# A minibinder against an ArsR family transcriptional regulator from Thiomicrospira

The target sequence, possibly one domain of the protein: MTNFWHSLPLDQLAAHGKVISDPVRLRLLTLLASQPSLCVCELVSATALGQSLISRHLAYLKRHGWVDAQRQGAWMHYQLITPLPLPIEPWLQAWQTHPDFVADFARLSAPTC

The starting binder, 74 residues long: PPINLEPLAIAVIFYVAFYNNEIRRARRRARRAAAGEEEEEEEEEEEEEDEEDEEEMKRLLRKAMRLLDALEQA

Predicted complex (target, then binder):
């Protein structure tokens, strides 16, 4: 069995580690794991953070191969790239019911787009 | 029976990454204090990546991966 930490060059492992070292990016990833895709407006509404901050984190995630983006009408939509660069899908699923993430999901159910 | 170390490896990467991030923030506060700047509200602004911070991250990860390899062979 090939361990993922042997399969990635150290530079890539460090870059991906940095991606997941930010609580806002973890919240975005967890939200995106719960849906086929989400637009920027939905992510802003769910996190209750500023749009420019969310857009910068999404750009960061896209640069490092964690999300893809596509225009659908007037809005950009984001989805996770499968498979993720680090195998954290089980954590993203588990966090959807975790107290630190639950408020985001409550706001997602009542979007203001 | 083979032990699946994947969850442990992920936990170690989380720990190292968050630890390194806390060191980076502490160094930034120390440099600002030495420059006589008052502590400003550290809003969720993107902080510029530092080459020293990248090298430290890689160093810590290399040590962690060597330990995981040793555990796997035990």
């Amino acid at each position: 069995m090939t361990n993922f930490w042997h399969s990635l060059p150290l530079d890539q492992l460090a870059a991906h580690g940095k991606v997941i070292s930010d609580p806002v990016r973890l919240r975005l990833l967890t939200l995106l794991a719960s849906q086929p895709s989400l637009c920027v407006c939905e992510l802003v509404s769910a996190t209750a953070l500023g749009q420019s901050l969310i857009s910068r984190h999404l750009a960061y995630l896209k640069r490092h191969g964690w999300v893809d983006a596509q225009r659908q009408g007037a809005w950009m939509h984001y989805q996770l790239i499968t498979p993720l660069p680090l195998p954290i899908e089980p954590w993203l699923q588990a966090w959807q019911t975790h107290p630190d993430f639950v408020a985001d999901f409550a706001r997602l159910s009542a979007p203001t787009c | 029976p083979p032990i699946n170390l994947e969850p442990l490896a992920i936990a170690v990467i989380f720990y190292v990454a968050f630890y390194n991030n806390e060191i980076r923030r502490a160094r930034r506060r120390a440099r600002r204090a030495a420059a006589g700047e008052e502590e400003e509200e550290e809003e969720e602004e993107e902080e510029e990546e530092d080459e020293e911070d990248e090298e430290e991250m890689k160093r810590l990860l290399r040590k962690a991966m060597r330990l995981l390899d040793a555990l796997e062979q035990a």

The site was largely a nonpolar surface. Binder helix 1 lay against target F4, W5, P87, I88 and W91, with binder F14 also reaching I20, L26 and W95. Helix 3 covered target W5, L10, L13 and A14, while binder K58 and E49 formed salt bridges with target D11 and K18. All structures and outcomes here are computed predictions, and none was measured in an assay.

## The acidic stretch and the nonpolar face

The first mutant, E to D at position 48, ranked level with the start, which remained the running best. Neither acid held a lasting contact from this binder loop, so the shorter side chain apparently mattered little.

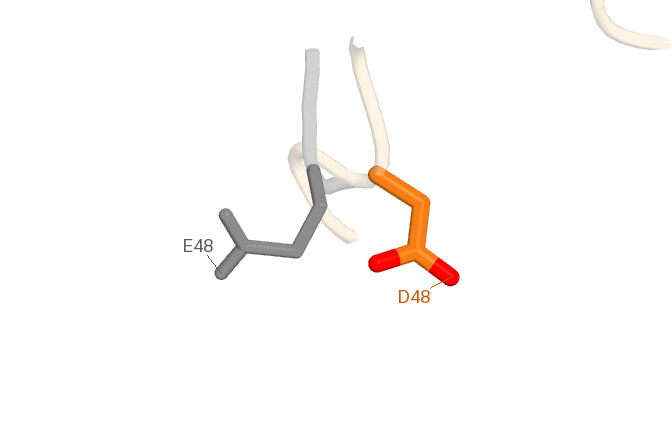
E to D at position 48, with the old side chain gray and the new one orange; target residues, blue in the close-ups, are too distant to be drawn here. The close-ups each come from a single predicted structure, whose polar contacts are dashed; some don't hold up in repeat predictions, and the text doesn't count them.

Combining E to M at position 47 with E to D at position 48 was predicted to be harmless, though no better, and was not kept. At the end of helix 2, M47 reached target R56 and H57, where the glutamate had made no regular contact, and D48 grazed target K18. Extra contact alone did not ensure a gain.

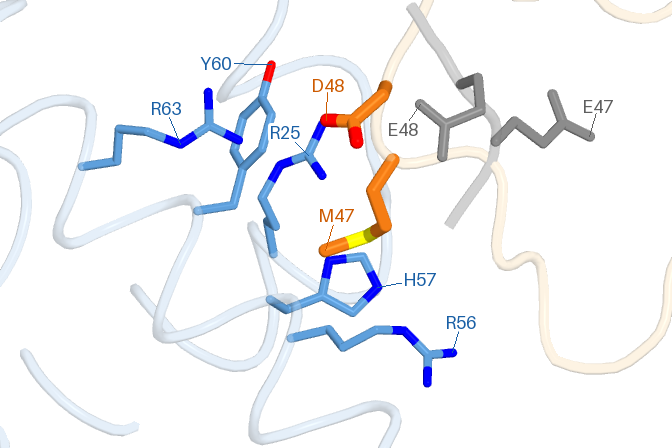
The replacements at positions 47 and 48, with the old binder laid onto the new pose, near target R25, R56, H57, Y60 and R63.

A mutant with F to D at position 18, E to M at position 47 and D to E at position 53 came out far behind in the prediction. No reliable binding arrangement emerged. Binder F18 had rested against target S21 and P23, whereas residues 47 and 53 had been free. Exchanging an aromatic ring for a charge near target D22 was the likeliest cause, although it was not tested alone.

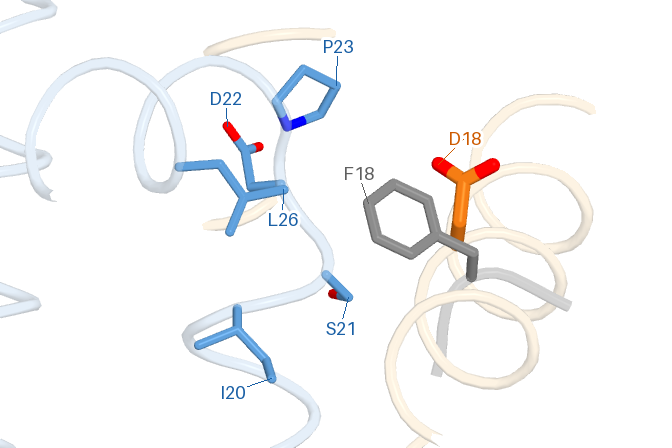
F to D at position 18, beside target I20, S21, D22, P23 and L26.

## Around target F4 and W5

Together, E to Q at position 6, E to M at position 47 and M to I at position 65 were expected to enhance affinity, and this mutant became the running best. Q6 kept the contacts with target F4 and P87, I65 kept those with W5 and L13, and M47 met R56. Removing a charge beside nonpolar residues may have helped, since burying a charge costs it its water, but no replacement could be credited individually.

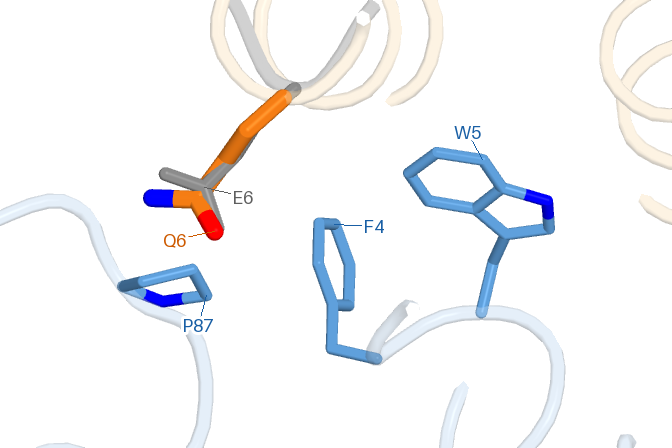
E to Q at position 6, with target F4, W5 and P87.

The pair L to K at position 5 and L to K at position 68 ranked far lower than the running best. Both leucines, one on helix 1 and one on helix 3, had touched target W5, and with lysines the complex could not be modelled confidently. This suggested that the indole ring needed nonpolar neighbours, without showing which leucine mattered more.

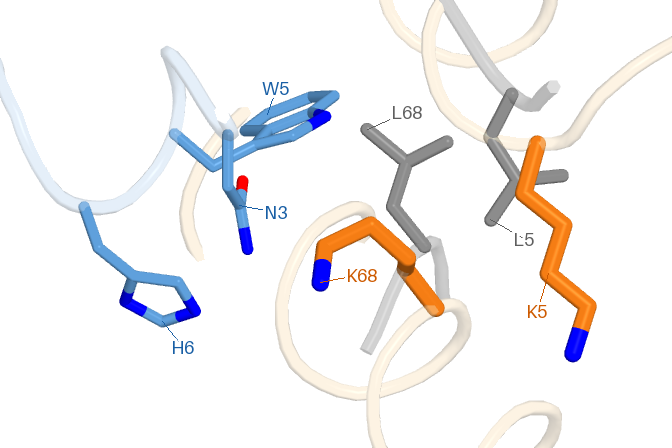
L to K at positions 5 and 68, around target N3, W5 and H6.

## The loop and the flanking helices

E to M at position 49 left predicted affinity about unchanged and was set aside. The methionine lay along target K18, as the glutamate had, so one long side chain seemed able to stand in for the other in this design.

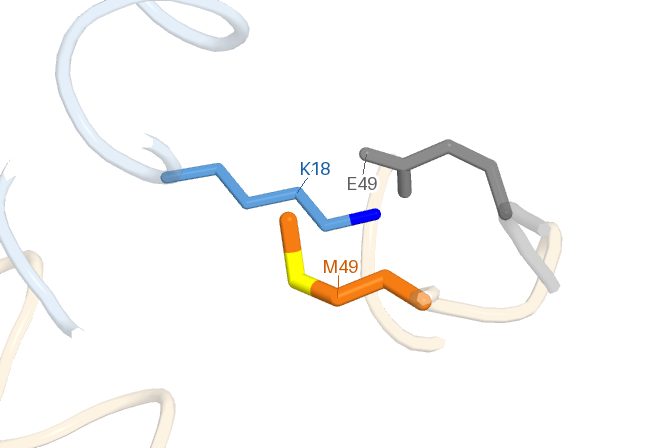
E to M at position 49, next to target K18.

With I to V at position 10 and R to H at position 28, the next mutant came out ahead in the prediction and became the running best. The smaller V10 still met target F4, P87 and W91 but no longer I88. Residue 28, further along helix 1, stayed clear of the target. Binder N21 gained contact with target S21, and binder R62 with target L10, hinting at a subtle reseating that could not be assigned to either replacement.

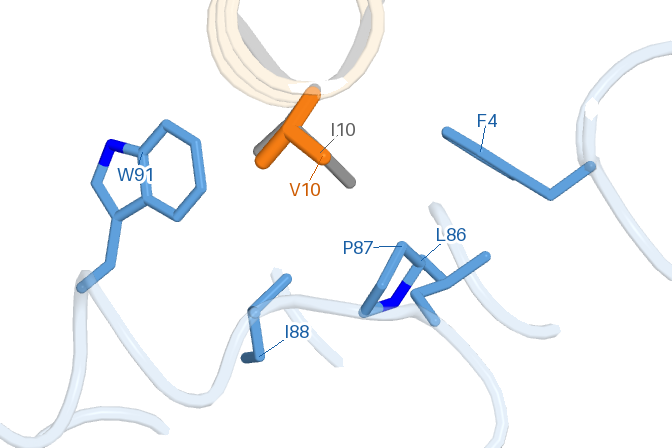
I to V at position 10, among target F4, L86, P87, I88 and W91.

E to L at position 49 was predicted to be harmful. In the running best, E49 touched target K18 and hydrogen-bonded to Y60. Leucine kept the first contact but could not make the second, a loss that new polar contacts elsewhere apparently did not offset.

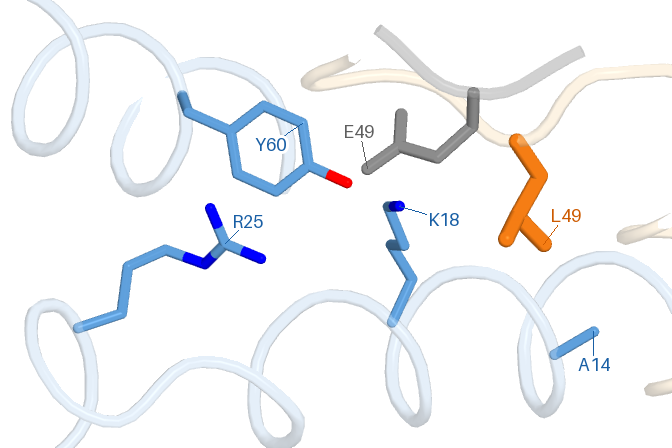
E to L at position 49, with target A14, K18, R25 and Y60.

E to M at position 54 ranked higher and was carried forward. On helix 3, the glutamate had sat close to target D11, another negative charge, whereas methionine settled against target A14. Trading repulsion for nonpolar contact was a plausible explanation. Binder E46 also gained a salt bridge to target R25 and a backbone hydrogen bond with K18.

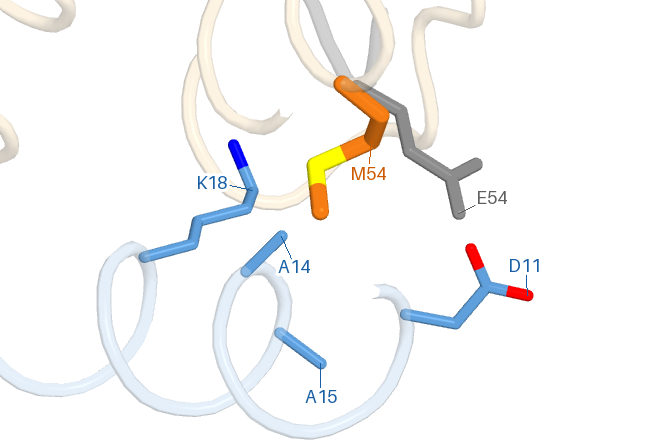
E to M at position 54, near target D11, A14, A15 and K18.

E to K at position 44 with M to G at position 57 was expected to reduce affinity sharply. Residue 44 made no lasting contact in either form. M57, however, had covered target A14 and G17, and glycine left them without that partner; it also tends to destabilize helices. Binder E46 lost its new bonds too. The glycine was the stronger suspect, though the charge reversal may have contributed.

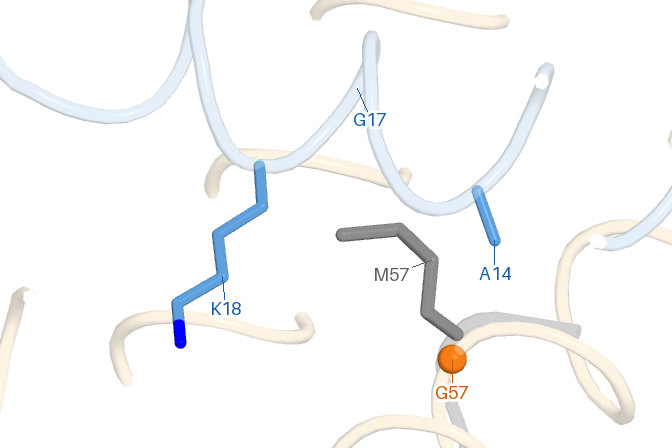
M to G at position 57, opposite target A14, G17 and K18.

## The start of helix 1 and the loop near K18

P to N at position 7 with V to I at position 10 ranked alongside the running best and was not adopted. N7 leaned on target W91, which proline had only brushed, and I10 regained target I88. This part of the site seemed to accept either branched side chain at position 10.

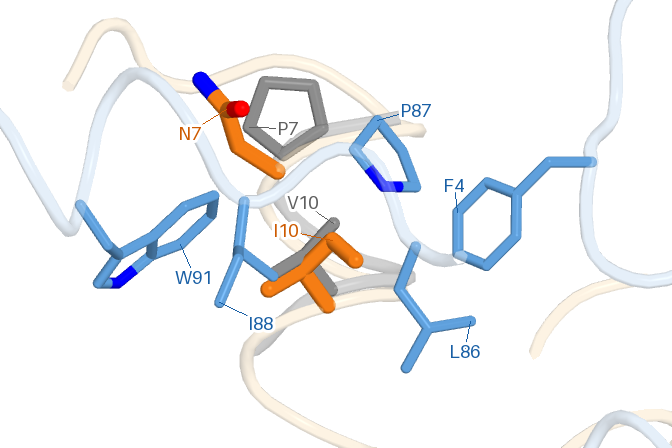
P to N at position 7 and V to I at position 10, with target F4, L86, P87, I88 and W91.

E to M at position 49, tried on the current running best, came out behind in the prediction. Here E49 had formed a salt bridge with target R63. Methionine touched K18 instead, and binder E46 lost its bridge to target R25. The cost of this replacement therefore seemed to depend on the surrounding charge pairs.

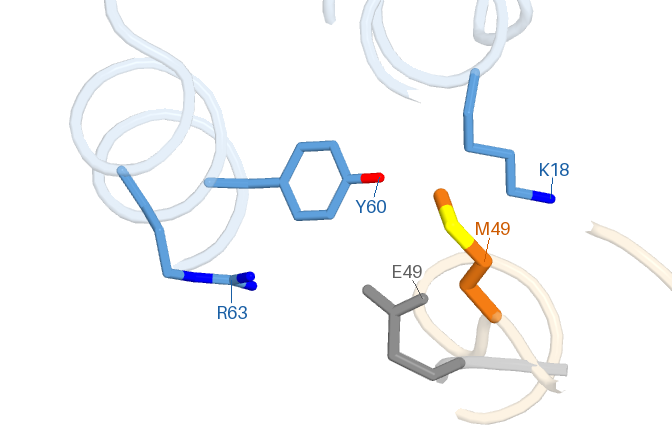
E to M at position 49, with target K18, Y60 and R63.

The combination of L to M at position 5, Q to S at position 6 and I to L at position 65 was predicted to be very harmful. M5 lost the leucine's faint contact with target W5, and the short S6 reached neither F4 nor P87. L65 kept W5 and added H6. Binder A9 and V10 also lost target F4, suggesting that helix 1 had shifted, though the replacement responsible was not isolated.

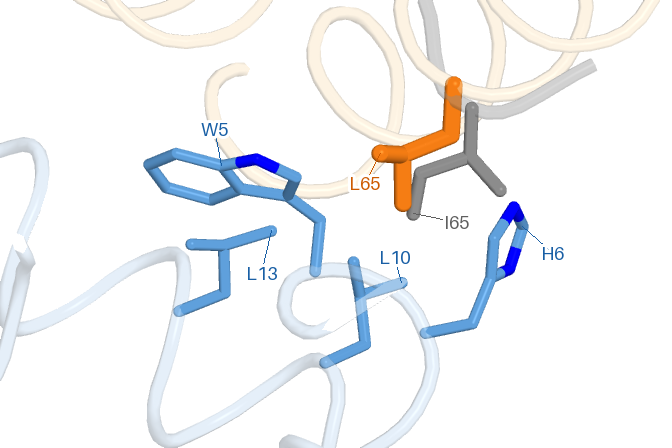
I to L at position 65, beside target W5, H6, L10 and L13.

On its own, P to N at position 7 made no real difference in the prediction and was not kept. N7 again met target W91 more fully, and binder P1 reached P90 and W91, but added contact at this edge appeared to be worth little.

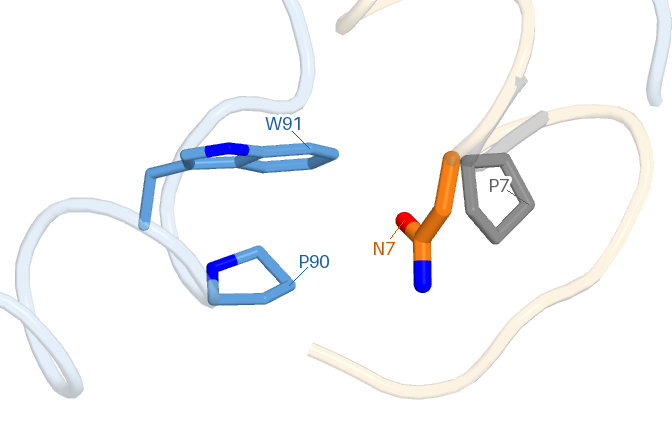
P to N at position 7, near target P90 and W91.

## Charges between helices 2 and 3

E to R at position 55 was expected to enhance affinity and gave a new running best. Neither side chain engaged the target, so direct contacts did not explain the result. Nearby, binder D53 gained a salt bridge to target K18, and M57 also reached that lysine. A positive charge in this very acidic segment may have steadied the start of helix 3.

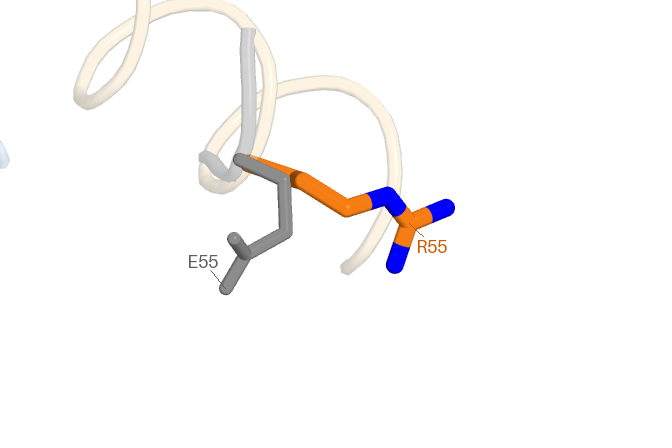
E to R at position 55, with no target residue close enough to be drawn.

In this background, E to M at position 49 ranked far lower. E49 had no persistent partner, and M49 gained target K18, yet binder E43 lost its contact with target L53 and its hydrogen bond to H57, while also moving away from D22. The effect was probably indirect, through the placement of helix 2.

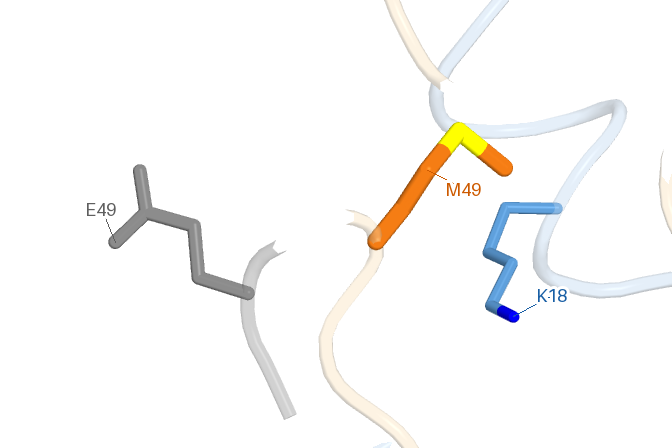
E to M at position 49, with the old binder laid onto the new pose, beside target K18.

E to D at position 48 together with E to M at position 49 also came out far behind the running best in the prediction. Both glutamates had been unpaired; D48 now formed a salt bridge with target R63, and M49 touched K18. The same E43 contacts disappeared, however, and the new bridge did not rescue the methionine mutant.

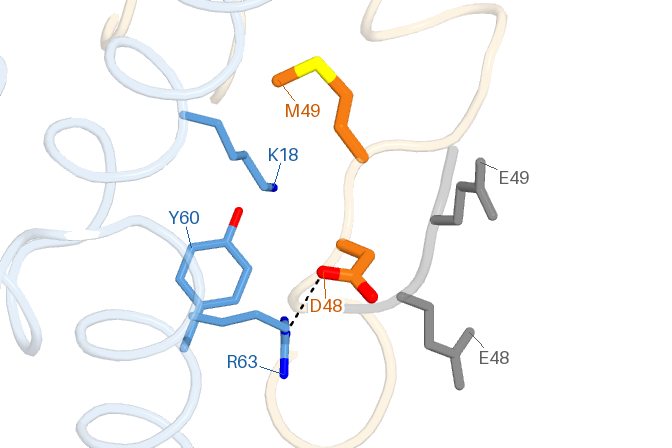
E to D at position 48 and E to M at position 49, with target K18, Y60 and R63.

## What this target wants from a binder

The best design overall carried Q6, V10, H28, M47, M54, R55 and I65. It ranked far higher than the start, and its interface was predicted with confidence.

Its sequence: PPINLQPLAVAVIFYVAFYNNEIRRARHRARRAAAGEEEEEEEEEEMEEDEEDMREMKRLLRKAIRLLDALEQA

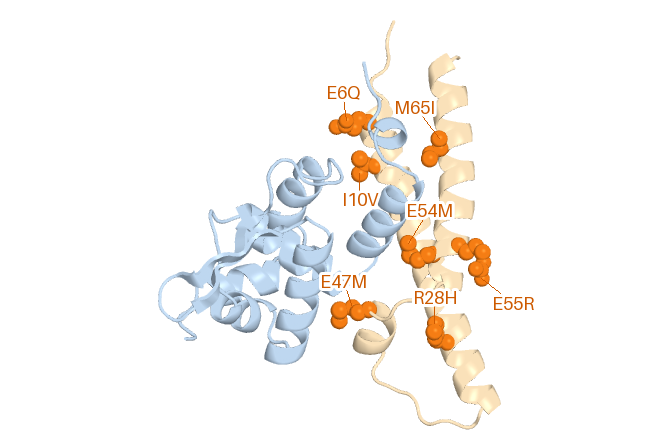
The whole final complex, with the target pale blue, the binder pale orange and the side chains that differ from the start as orange spheres.

The predictions favored a broad nonpolar face. On binder helix 1, that meant valine or isoleucine at position 10 against target F4, P87 and W91, and aromatic F14 and F18 near target I20, S21 and L26, although F14 was never varied. Position 6 appeared to need enough length to reach target F4 and P87. Target W5 was best flanked by nonpolar residues at binder positions 5, 65 and 68, and target A14 by methionines at 54 and 57.

Around that face, the favored design paired binder K58 with target D11 and binder E44, E46 and D53 with target R56, R25 and K18. It also kept E49 in the loop and R55 beside it. The predictions argued against an acid facing target D11 and against a nonpolar residue at position 49, which never helped and cost more as the design changed. Less certainly, because these came in combinations, they disfavored lysines beside target W5, aspartate at binder position 18, and short side chains at positions 6 and 57.